Fitting a nanobody to a bacterial DUF4314 protein

This site on a bacterial DUF4314 domain-containing protein posed a problem of mixed chemistry. Its loops carried both acidic and basic side chains, while its strands offered aliphatic groups among polar ones, so a binder had to cover nonpolar surface without leaving buried charges unpaired. All structures and binding changes described here were computed by a structure prediction model, and none was measured.

Target sequence: MSYQKGDRVRLVRMGDDPDPVAPGTEGVVVHTADLYFPGERPQMQVSVNWDNGRSLSCIVPPDVLIRVDSAQP

Starting nanobody: QVQLVESGGGLVQAGGSLRLSCAASGSSSGIYTSGWYRQAPGKQRELVATIYSFDETDYADSVKGRFTISRDNAKNTVYLQMNSLKPEDTAVYYCRHGERITFGAEDYWGQGTQVTVSS

Backbone model:
Amino acid sequence: MSYQKGDRVRLVRMGDDPDPVAPGTEGVVVHTADLYFPGERPQMQVSVNWDNGRSLSCIVPPDVLIRVDSAQP
Amino acid sequence: QVQLVESGGGLVQAGGSLRLSCAASGSSSGIYTSGWYRQAPGKQRELVATIYSFDETDYADSVKGRFTISRDNAKNTVYLQMNSLKPEDTAVYYCRHGERITFGAEDYWGQGTQVTVSS
């Protein structure tokens, strides 16, 4: 599953973080980048402009996002 | 600024054990993955072990059953317990932390610690 700038997403789960974005928060993807380290599982950094003003990125996996329709929050 | 400092390397006879530590200073947030890599003379750096969120781990086939990665989040420290060491484990061992940041991720590497296994 890949994400693109402009996708509206909802956070389902964030992995370990001392101040995570709360599950259920929605936002708009502003950037993605593949994270490659030889031998490690592939991960994708997904930068989101969260509706609540947060901007902490997701790392997928282990974070779980879903793409949502362009519904108003 | 985050700095990673490895320790615990040294010279050991084959069959012996060492425990490597990698302590992070100045960072306590957003670590999504930690890992140990090694590089022997004339070879490319290779993954040894990785610990992910929720304590999932992966190991290189060459070290499975002999090495154990673990972490202590209270100390911002990741460990590599190396048992049943072989001469082919001789390398410089590096730790890596991946950290979430605002609109991005950062990658931090230690300076490395030498492990030498004599026959």

Residues are numbered sequentially along each chain, not by an antibody scheme. Each step was compared with the parent sequence, the best design up to that point.

The first step, Asp58Trp, replaced a CDR2 residue that formed a salt bridge with target Arg41. When it was introduced, predicted binding weakened. The variant could not be placed reliably on the target, but trading a charge partner for a bulky neutral ring was a plausible cause.

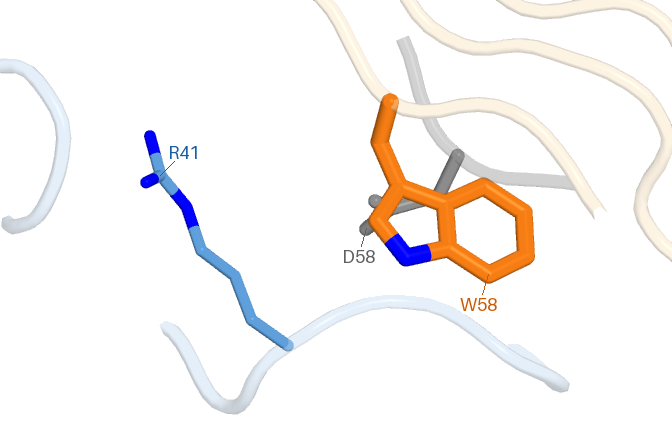
Asp58Trp beside target Arg41, with the old side chain in gray, the new one in orange and the target in blue. Each close-up shows one of several predicted models, with close polar atoms joined by dashes; a bond that most other predictions lack is treated as absent in the text.

Arg96Tyr altered a CDR3 residue that lay against target Phe37 and paired with target Glu40. Predicted affinity went down sharply, and no dependable binding geometry emerged. Tyrosine can stack on an aromatic ring, but it presumably could not replace the positive charge facing Glu40.

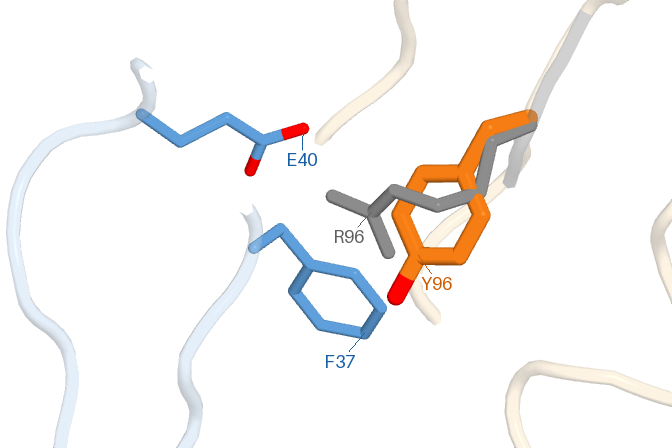
Arg96Tyr overlaid on the parent's pose, with target Phe37 and Glu40.

Ser29Lys/Phe54Leu changed a CDR1 serine that grazed target Pro18 and a CDR2 ring that covered target Arg13, Gly15 and Pro62. With this pair, modelled affinity fell. The new contacts were uncertain, and neither substitution could be blamed alone.

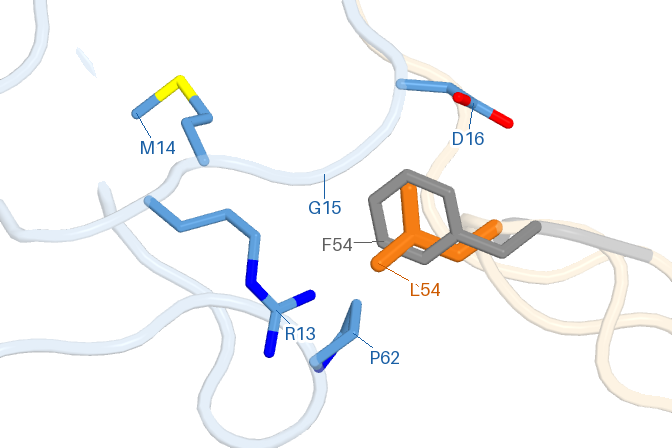
Phe54Leu with target Arg13, Gly15, Asp16 and Pro62.

Ser53His replaced a small CDR2 residue resting on target Pro62. It was predicted to make the nanobody a looser binder than the parent sequence. There was no trustworthy complex to inspect, so crowding by the larger ring remained a conjecture.

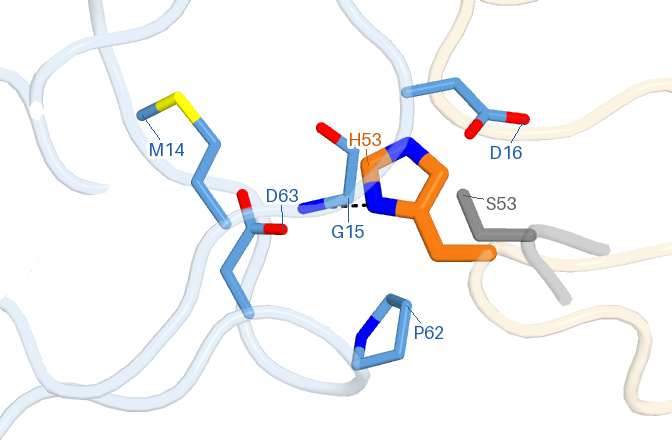
Ser53His with target Gly15, Asp16, Pro62 and Asp63.

Arg96Lys/Phe103Leu changed two CDR3 residues. The arginine met target Phe37 and Glu40, while the phenylalanine touched target Val30, Ser47, Val48 and Ser55 and used its backbone to bond with Ser47, Ser55 and Ser57. When both substitutions entered the parent sequence, computed binding weakened. Without a reliable structure, this step could not separate their effects.

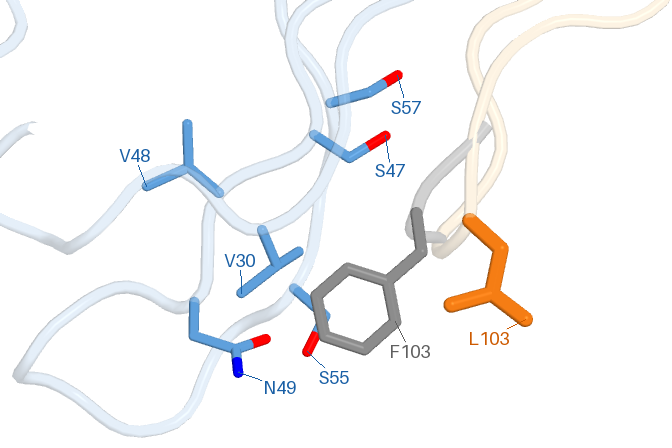
Phe103Leu with target Val30, Ser47, Val48 and Ser55.

Arg96Lys was then tried alone, keeping a positive charge at the position facing target Phe37 and Glu40. Predicted affinity went down, again with no settled pose, so the lysine was enough to cause a loss. Charge alone apparently did not suffice. Arginine's longer reach and flat guanidinium group may have let it serve the ring and the carboxylate at once.

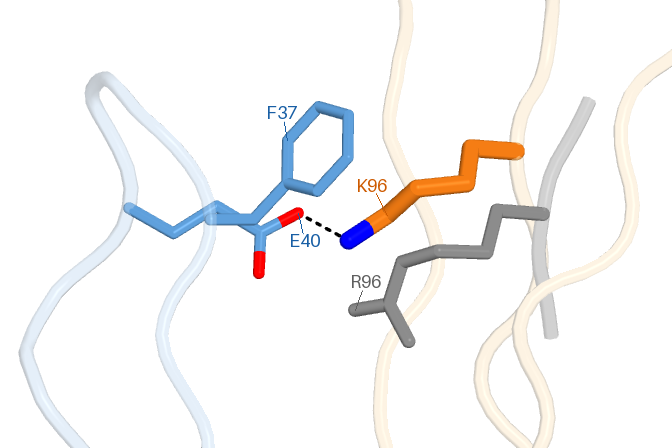
Arg96Lys with target Phe37 and Glu40.

Ser53Pro returned to the serine against target Pro62. With proline there, modelled affinity fell and the binder's placement became uncertain. Since histidine also did worse, the position probably suited a small residue that left the backbone unrestricted.

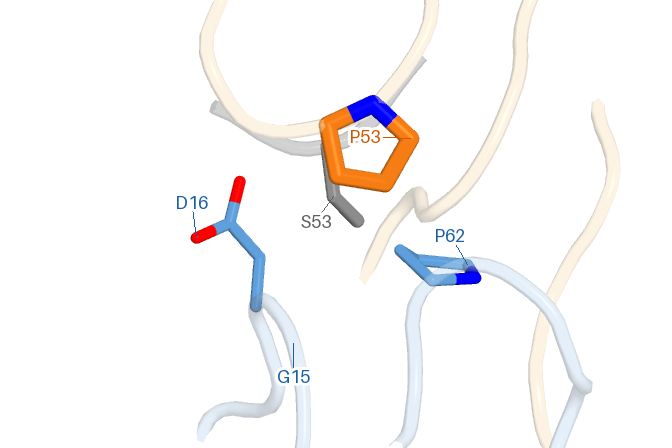
Ser53Pro with target Gly15, Asp16 and Pro62.

Glu56Asp shortened a CDR2 side chain that formed a salt bridge with target Arg41. The prediction was a tighter binder, and the variant became the parent sequence. The bridge persisted, so the contacts did not explain the gain, although a shorter side chain may give up less freedom on pairing.

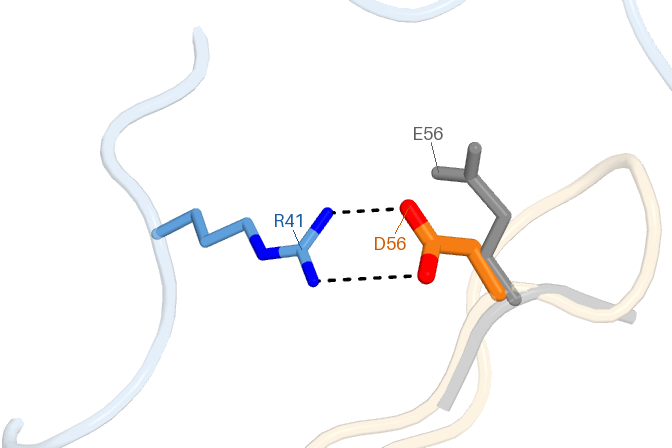
Glu56Asp with target Arg41.

Tyr52Arg replaced a CDR2 ring that leaned on target Arg41 and hydrogen bonded to its backbone. When it was introduced, predicted binding weakened. The new arginine paired with target Glu40 but sat near the like charge of Arg41. Binder Ala105 gained a bond to target Gln45, while binder Thr33 and Phe103 lost theirs to target Gln43 and Ser47. Repulsion and lost contacts probably outweighed the new bridge.

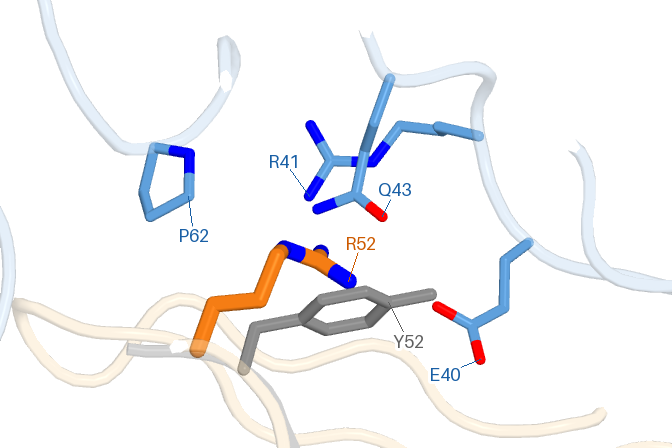
Tyr52Arg with target Glu40, Arg41 and Gln43.

Ile101Pro altered a CDR3 residue whose backbone hydrogen bonded to target Ser57. Predicted affinity went down. Proline still bonded to Ser57 and also touched target Gln45, but binder Phe103 lost its hold on target Val30 and Ser47. The rigid ring may have shifted the neighboring stretch of loop.

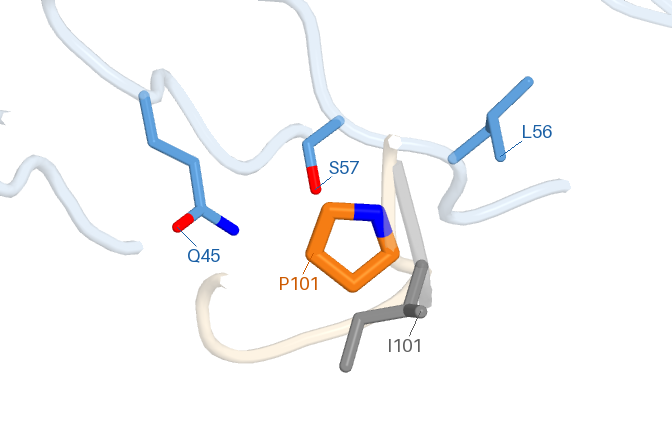
Ile101Pro with target Gln45, Leu56 and Ser57.

Ile31Ser changed a CDR1 residue that only brushed target Asp16. With serine there, computed affinity rose, and the substitution was carried forward. Contact stayed just as marginal and offered no explanation. A small polar group may simply have suited this acidic edge better.

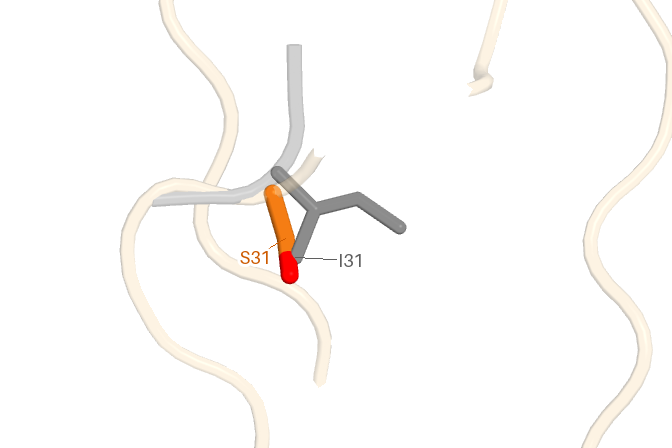
Ile31Ser, with no target residue near enough to be drawn.

Thr102Glu/Asp107Thr changed two CDR3 residues, the first in light contact with target Ser55 and Ser57 and the second against target Phe37. The pair was predicted to make a tighter binder, and both joined the parent sequence. Glu102 pressed against Ser55 and hydrogen bonded to it, Thr107 stayed on Phe37, and the backbone of binder Ala105 gained a bond to target Gln45. The added bonds plausibly helped, but neither substitution was tested alone.

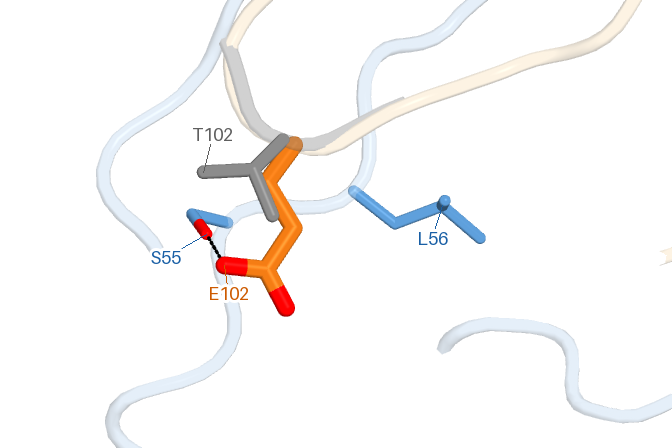
Thr102Glu with target Ser55 and Leu56.

Thr107Asn exchanged the new threonine on target Phe37 for an amide. When it was introduced, predicted binding was essentially unchanged, and threonine was retained. Asparagine touched the same ring, suggesting that either small neutral side chain would serve.

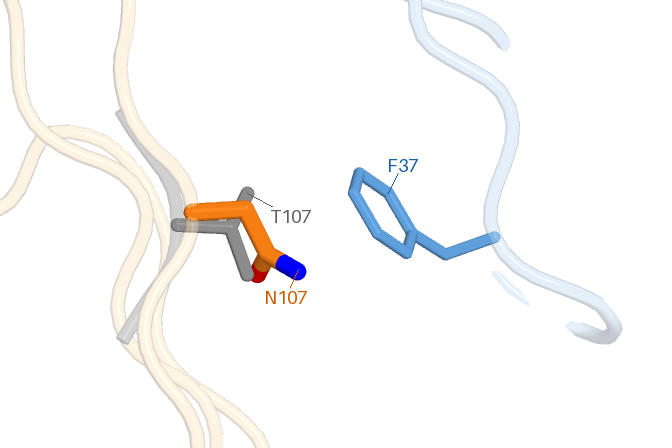
Thr107Asn with target Phe37.

Ser29Gly/Tyr32Gly removed two CDR1 side chains, one skimming target Pro18 and the other seated on target Leu35, Gln43 and Ile59. Predicted affinity went down. Gly29 still skimmed Pro18, but Gly32 made no consistent contact. Binder Arg71 lost its bridge to target Asp16, although binder Ser31, Phe54 and Arg100 gained contacts. Losing the tyrosine's packing was the likelier cause, though it was not isolated.

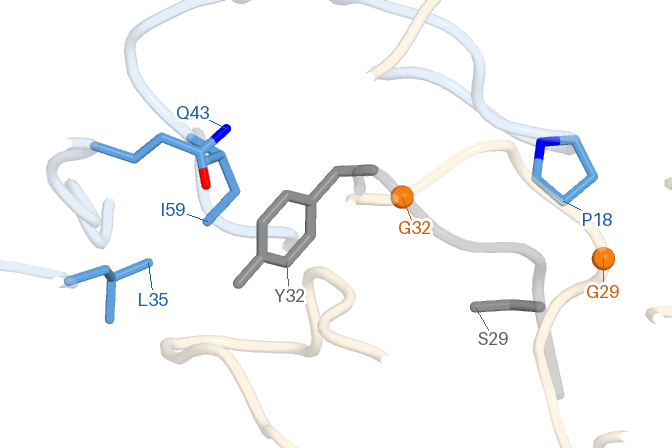
Ser29Gly/Tyr32Gly with target Pro18, Leu35, Gln43 and Ile59.

Phe54Leu/Asp56Gly replaced a phenylalanine that by then touched target Arg13 and bonded through its backbone to target Asp16, along with an aspartate paired with target Arg41. Modelled affinity stayed about where it was, and the parent sequence was kept. Leu54 lay on target Arg13 and Gly15, while Gly56 hardly reached Arg41. Among several contacts gained and lost nearby, binder Asp55 took up a salt bridge with Arg41, which may have compensated for the missing acid.

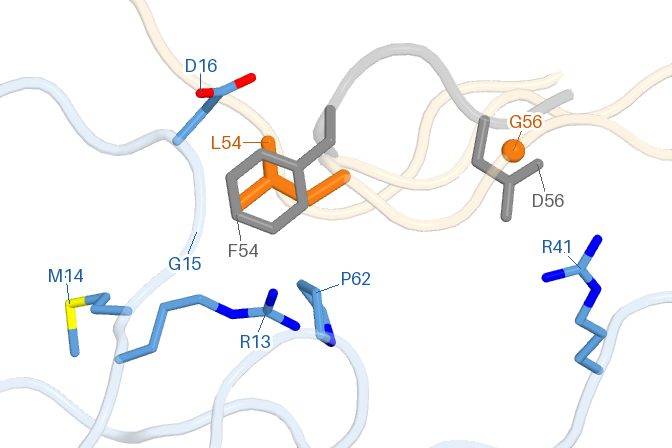
Phe54Leu/Asp56Gly with target Arg13, Gly15, Asp16 and Arg41.

Tyr32Arg/Arg96Ile put a charge in place of the ring on target Leu35, Gln43 and Ile59, and removed the charge facing target Phe37 and Glu40. The prediction was a far looser binder. Arg32 only grazed target Asp16, and Ile96 met target Pro38. Binder Tyr37 and Thr50 also let go of Glu40, and binder Tyr52 lost its bond to the target Arg41 backbone. Disrupting two patches together probably accounted for the size of the loss.

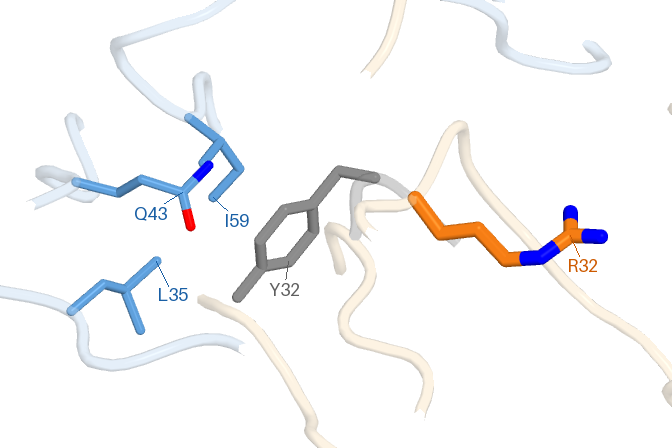
Tyr32Arg with target Leu35, Gln43 and Ile59.

Phe103Leu/Ala105Thr changed the ring then covering target Val30, Val48, Asn49 and Ser55, and the alanine against target Gln45. When both were introduced, computed binding was left much the same, and neither was kept. Leu103 held its backbone bonds to target Ser47 and Ser55 but no longer met the valines, while Thr105 added a hydrogen bond to Gln45. Binder Arg100 and Glu102 also gained bonds to the target backbone, so polar gains may have offset lost packing.

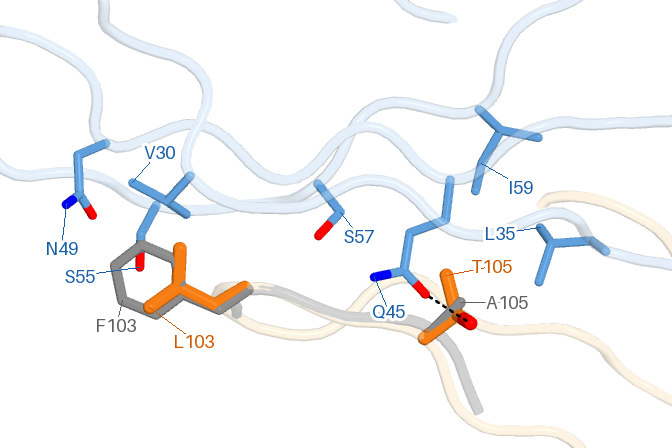
Phe103Leu/Ala105Thr with target Val30, Gln45, Asn49 and Ser55.

The best design overall carried Ile31Ser/Glu56Asp/Thr102Glu/Asp107Thr. It was predicted to bind far better than the starting nanobody, although confidence in its modelled interface was only moderate.

Final sequence: QVQLVESGGGLVQAGGSLRLSCAASGSSSGSYTSGWYRQAPGKQRELVATIYSFDDTDYADSVKGRFTISRDNAKNTVYLQMNSLKPEDTAVYYCRHGERIEFGAETYWGQGTQVTVSS

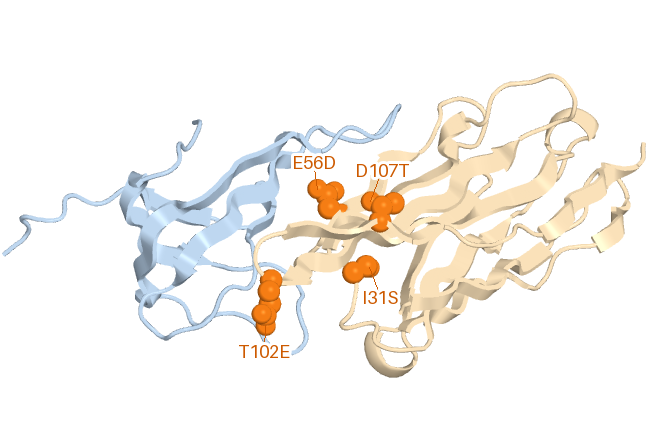
The whole final complex, with the target in pale blue, the binder in pale orange and side chains that differ from the start as orange spheres.

The predictions favored a binder that matched the target loop from Phe37 to Arg41. On the binder, that meant arginine at 96, tyrosine at 52, aspartate at 58 and another acid nearby, with aspartate preferred to glutamate at 56. They also favored serine at 31 and 53 and, on the evidence of paired substitutions, tyrosine at 32 and glutamate at 102 alongside a small neutral residue at 107. In CDR3, Arg100 bridged target Asp17 and Asp63 but was never varied, and the backbone from 101 to 105 bonded to target Gln45, Ser47, Ser55 and Ser57. Leucine at 54 or 103 was tolerated in one pairing each, without gain. The predictions argued against replacing binder Arg96, even with lysine, placing positive charge beside target Arg41, adding bulk at binder positions 53 or 58, and putting proline at 53 or 101.